# Side-chain changes in a nanobody against a HEAT repeat protein

The target was a bacterial HEAT repeat domain-containing protein.

Target sequence, possibly a single domain of the protein: MPFLFGKKKPVSENETFVALMQLARRDPDFREQISAILSMDDFHRKSALNSITDNMRMQNAPKDLVRAMESLADDAVAERALELIKNAK

Starting nanobody, numbered sequentially rather than by an antibody scheme: QVQLVESGGGSVQAGGSLRLSCAASGQTSSIKLYGWFRQAPGKEREGVAALNVGTGITYYADSVKGRFTVSLDNAKNTVYLQMNSLKPEDTALYYCAAARRKRGSASRPESYDYWGQGTQVTVSA

All structures and effects here were computed, not measured, with each outcome drawn from a comparison of predicted interfaces.

## 1. K102Q

The change K102Q, in the binder's CDR3, was predicted to diminish binding sharply. Lys102 had rested against the target's Asp27 and Asp29 and formed salt bridges with them, whereas the glutamine design could not be placed reliably on the target. This acidic patch probably needed a positive charge, which a neutral amide cannot supply.

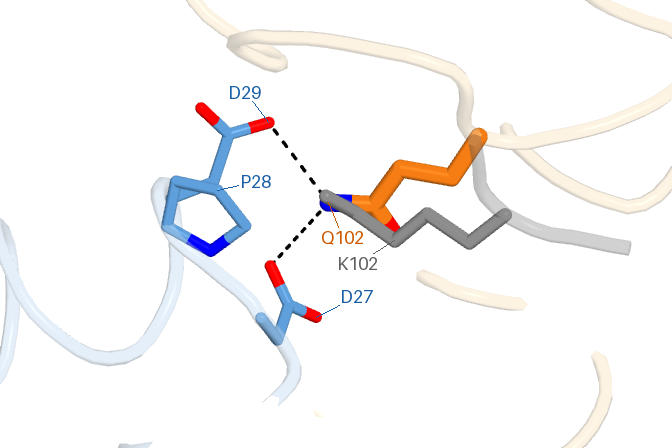
K102Q beside the target's Asp27, Pro28 and Asp29, with the old side chain in gray, the new one in orange and target residues in blue. These views use one predicted model apiece and draw its polar contacts as dashes; the text counts only contacts that most of the models share.

## 2. Y59R

Predicted binding was diminished by Y59R in CDR2. The binder's Tyr59 had hydrogen-bonded to the target's Asp27 and lain against Asp29, Phe30 and Gln33. Losing the ring's contacts may have mattered, but the arginine design gave no dependable structure from which to read a cause.

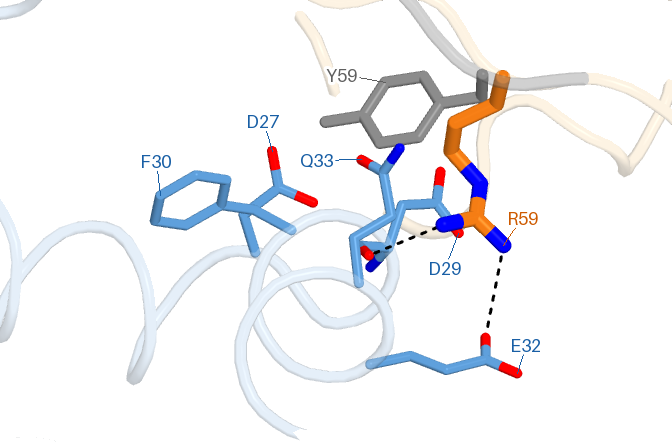
Y59R among the target's Asp27, Asp29, Phe30, Glu32 and Gln33.

## 3. S105R

S105R, in CDR3, was predicted to boost binding greatly, and this design became the parent sequence. Serine had offered a hydrogen bond to the target's Asp29, while arginine formed salt bridges with Asp29 and Glu32 and leaned on Pro28. A long, positive side chain apparently suited these acidic neighbours well enough to outweigh a lost hydrogen bond between the binder's Tyr59 and the target's Asp27.

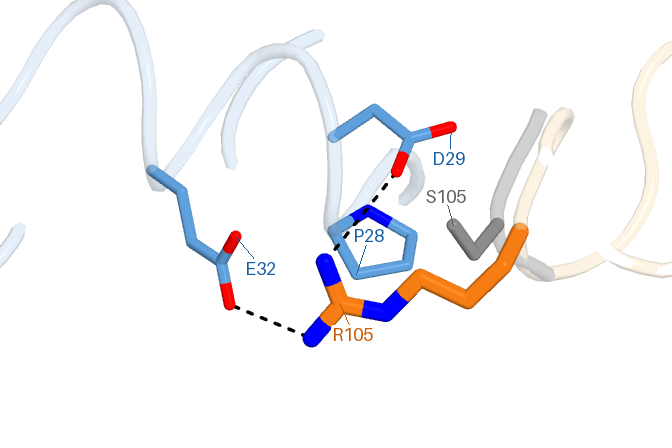
S105R next to the target's Pro28, Asp29 and Glu32.

## 4. K102H

With K102H in CDR3, binding was predicted to diminish steeply. The lysine's salt bridges and packing with the target's Asp27 and Asp29 gave way to a hydrogen bond to Asp29. Histidine is shorter and mostly uncharged at neutral pH, so this result, like that for glutamine, suggested that polarity could not replace charge here.

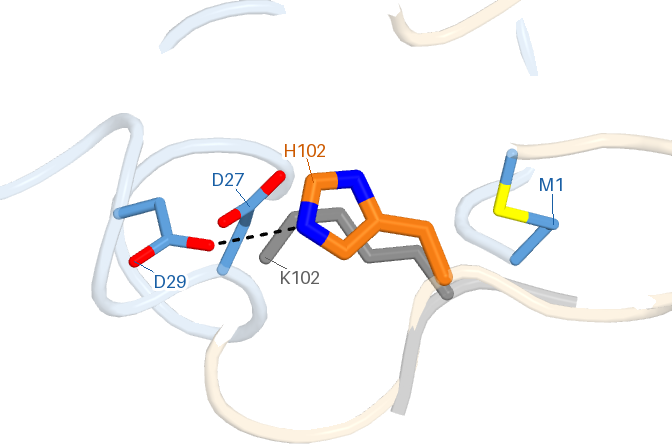
K102H with the target's Met1, Asp27 and Asp29.

## 5. L51P, G56D and R105G

Together, L51P and G56D in CDR2 and R105G in CDR3 greatly diminished predicted binding. In the parent sequence, Leu51 touched the target's Gln59, the Gly56 backbone hydrogen-bonded to the target's Asn55, and Arg105 paired with the target's Asp29 and Glu32. No trustworthy complex emerged for the new design. Lost salt bridges or a backbone strained by proline could have contributed, but the effects could not be separated.

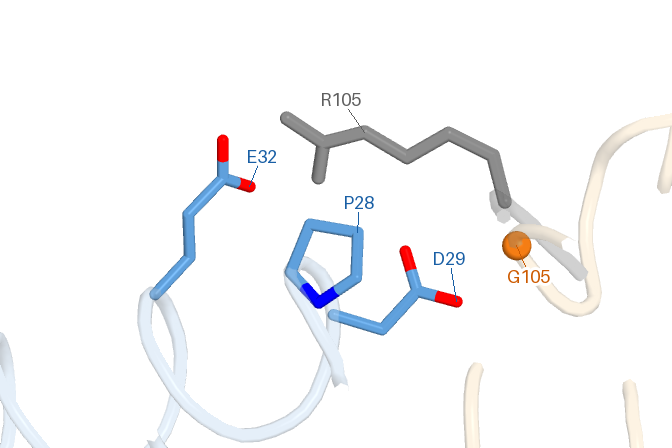
R105G near the target's Pro28, Asp29 and Glu32, with the variant laid onto the earlier design's pose.

## 6. V53T

The CDR2 change V53T left predicted binding essentially unchanged and was not kept. Neither valine nor the similarly shaped threonine made lasting contact with the target, so the added hydroxyl presumably had nothing there to engage.

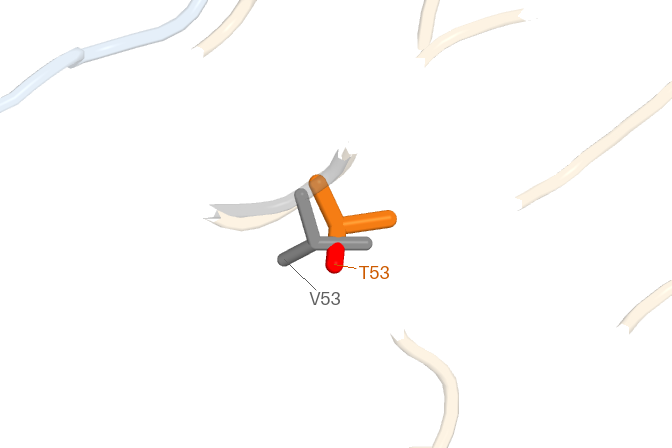
V53T, with no target residue near enough to be drawn.

## 7. R105L

R105L was predicted to diminish binding. Leucine at this CDR3 position still lay against the target's Pro28, but the salt bridges to Asp29 and Glu32 were gone. Nonpolar contact alone seemed unable to match what arginine had provided.

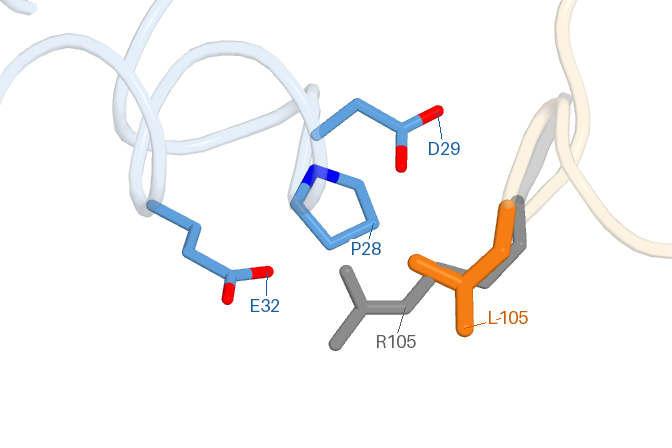
R105L beside the target's Pro28, Asp29 and Glu32.

## 8. L51Y, G104N and A106L

A design combining L51Y in CDR2 with G104N and A106L in CDR3 was predicted to diminish binding severely. Beforehand, the binder's Leu51 had met the target's Gln59, Gly104 had grazed the target's Pro28 and Asp29, and the Ala106 backbone had hydrogen-bonded to that same aspartate. Afterwards, the binder's position was uncertain. Every replacement was bulkier, which made crowding plausible, although no single change could be blamed.

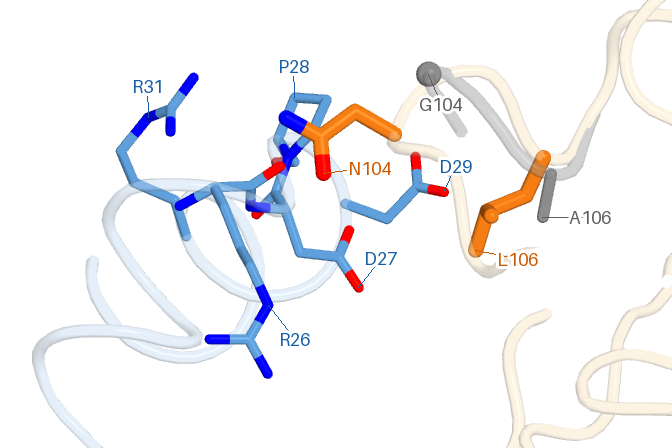
A106L and G104N near the target's Arg26, Asp27, Pro28, Asp29 and Arg31, with the variant superimposed on the earlier design's pose.

## 9. Y59F

Predicted binding held steady with Y59F, and the parent sequence kept its CDR2 tyrosine. Phenylalanine likewise lay against the target's Asp29, Phe30 and Gln33. The hydroxyl was probably dispensable because the hydrogen bond to the target's Asp27 had already disappeared with S105R.

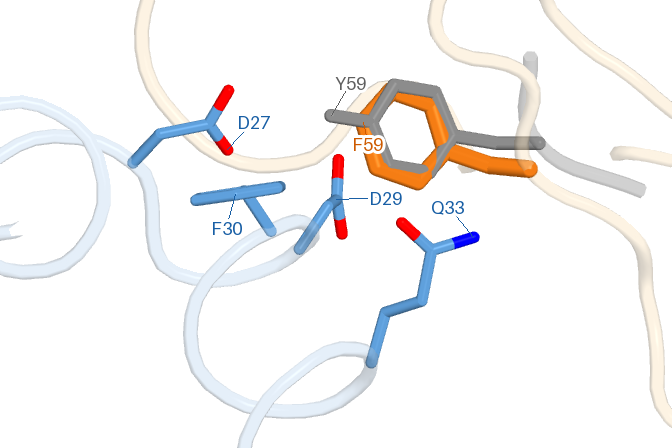
Y59F among the target's Asp27, Asp29, Phe30 and Gln33.

## 10. R105I

The CDR3 change R105I diminished predicted binding. Isoleucine only brushed the target's Pro28 and Asp29 and could not form arginine's salt bridges. The backbone hydrogen bond from the binder's Gly56 to the target's Asn55 was also lost. As with leucine, the result pointed to the value of charge and reach at this position.

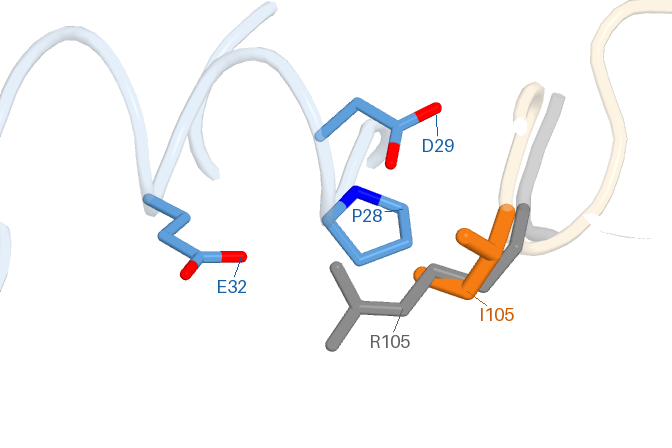
R105I with the target's Pro28, Asp29 and Glu32.

## 11. Y59K

Y59K, in CDR2, made little difference to predicted binding and was not carried forward. Lysine gave up the ring's contacts with the target's Phe30 and Gln33, but stayed against Asp29 and gained a salt bridge to it, perhaps an even trade. The contacts did not explain why arginine had fared worse here, though it had been tried in a different parent sequence.

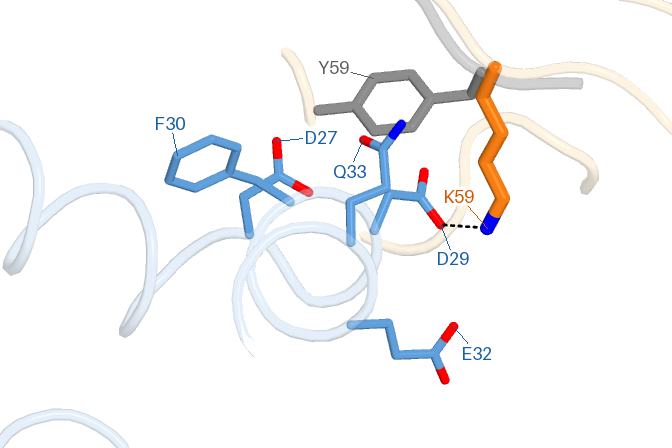
Y59K near the target's Asp27, Asp29, Phe30, Glu32 and Gln33.

## 12. T58S

Binding was predicted to be boosted by T58S in CDR2, which entered the parent sequence. Serine retained the backbone hydrogen bond to the target's Gln33 but lacked threonine's hydrogen bond to Asn55. The binder's Gly56 lost its backbone bond to that asparagine too. These losses did not account for the gain, but they suggested that bonding to the target's Asn55 was not essential.

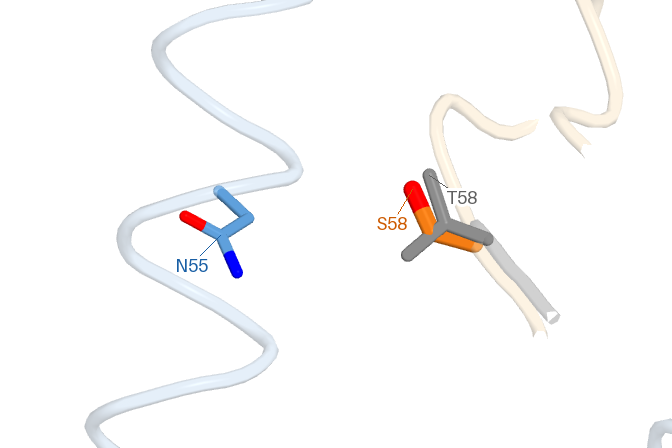
T58S beside the target's Asn55.

## 13. G54D

G54D was predicted to leave binding about where it was, so the parent sequence stayed the same. Glycine and aspartate at this CDR2 position both made only glancing contact with the target's Pro62. The edge of the interface appeared to tolerate the charge without benefiting from it.

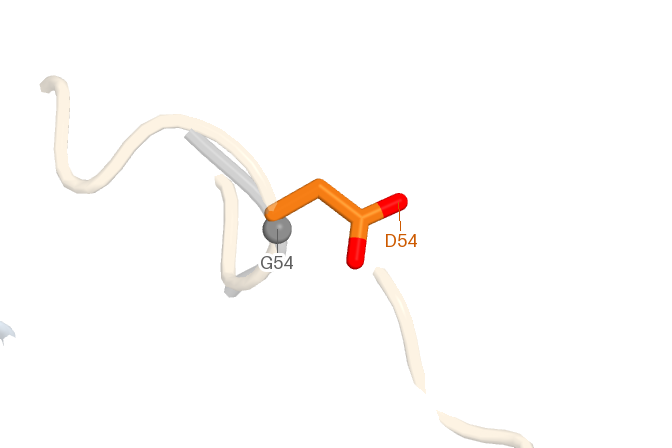
G54D, with no target residue within drawing distance.

## 14. N52D, G54D and A106K

Combining N52D and G54D in CDR2 with A106K in CDR3 was predicted to boost binding, and all three changes joined the parent sequence. Lys106 kept alanine's backbone hydrogen bond to the target's Asp29, settled against that residue and added salt bridges to Asp27 and Asp29. Meanwhile, the binder's Lys102 lost its packing against both aspartates and its salt bridge to Asp27, so the new lysine seemed to take over part of its role.

The binder's Asp54 still only skimmed the target's Pro62. Its Asp52 brought a potentially repulsive negative charge near the target's Asp27, which asparagine had scarcely touched. A106K was therefore the likeliest source of the gain on chemical grounds, but it was never tried alone.

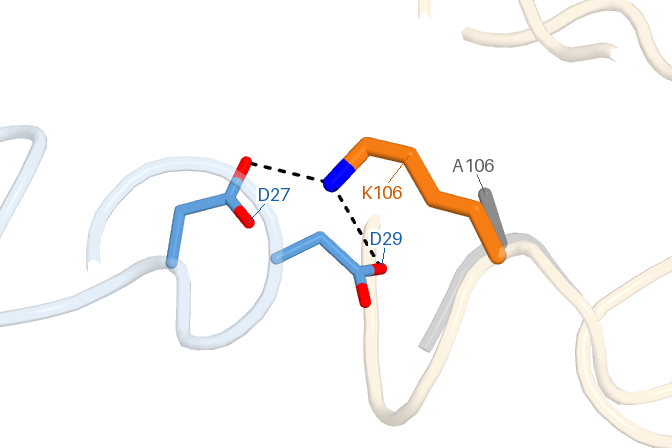
A106K with the target's Asp27 and Asp29.

## 15. L51V, T55V and Y59G

The CDR2 changes L51V, T55V and Y59G were jointly predicted to diminish binding by a wide margin. Val55 kept threonine's contact with the target's Leu65 and also reached Leu23. However, the shorter Val51 lost steady contact with the target's Gln59, and Gly59 had no ring to lay against the target's Asp29, Phe30 and Gln33. The lost packing probably outweighed the new contact, though each change's share remained unknown.

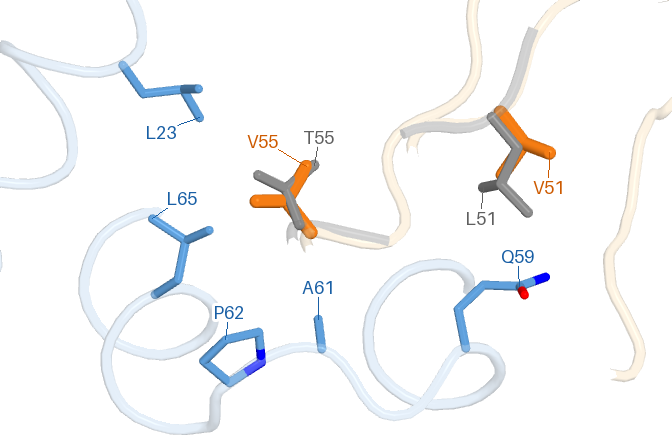
T55V and L51V near the target's Leu23, Gln59, Ala61, Pro62 and Leu65.

## 16. I57W

I57W, in CDR2, strongly diminished predicted binding. Isoleucine had sat against the target's Phe30 and Met56. Tryptophan kept those partners, extended to the target's Gln33, Ile37, Ile52 and Met69, and hydrogen-bonded to Gln33. The broader contact did not explain the outcome, although the large, rigid ring may have disturbed how the rest of the binder was seated.

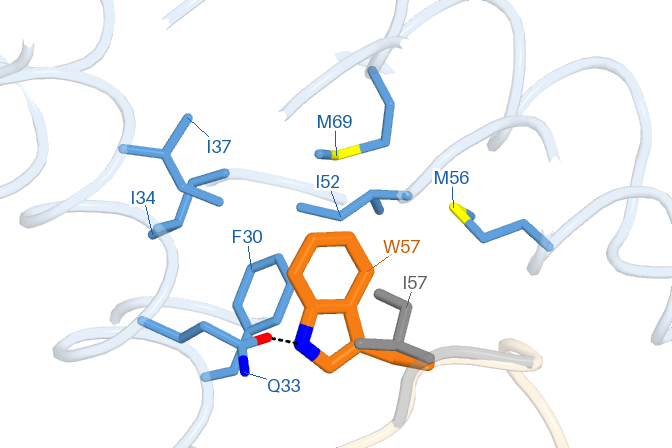
I57W among the target's Phe30, Gln33, Ile37, Ile52, Met56 and Met69.

## What the target wanted from a binder

Design 14 was the best overall, carrying N52D, G54D, T58S, S105R and A106K. Its interface was modelled with confidence, and its changes together were predicted to boost binding far above that of the starting nanobody.

Final sequence: QVQLVESGGGSVQAGGSLRLSCAASGQTSSIKLYGWFRQAPGKEREGVAALDVDTGISYYADSVKGRFTVSLDNAKNTVYLQMNSLKPEDTALYYCAAARRKRGRKSRPESYDYWGQGTQVTVSA

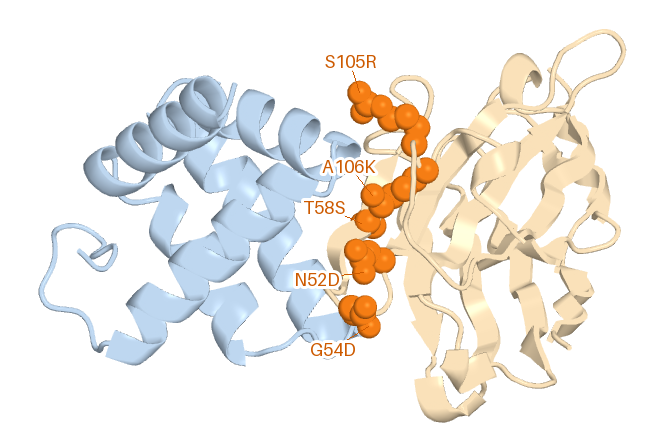
The whole final complex, with the target in pale blue, the binder in pale orange and the side chains that differ from the start as orange spheres.

The predictions favored long, positively charged CDR3 side chains facing the target's Asp27, Asp29 and Glu32. The binder's Arg105 and Lys106 carried this part of the final interface. Lys102 had also been important, although it was not varied after Lys106 arrived.

In CDR2, the favored design relied on moderately sized side chains for packing: Leu51 on the target's Gln59, Thr55 on its Leu65, and Ile57 on its Phe30 and Met56. Binder position 59 accepted tyrosine, phenylalanine or lysine, and serine was preferred to threonine at 58. Backbone hydrogen bonds linked Ser58 to the target's Gln33 and the framework residue Leu72 to the target's Gln59.

The predictions disfavored uncharged replacements at binder positions 102 and 105, tryptophan at 57 and, in the starting sequence, arginine at 59. Combinations that included replacing Leu51, removing the Tyr59 side chain or introducing Asn104 with Leu106 also fared poorly, but those warnings applied to each combination as a whole.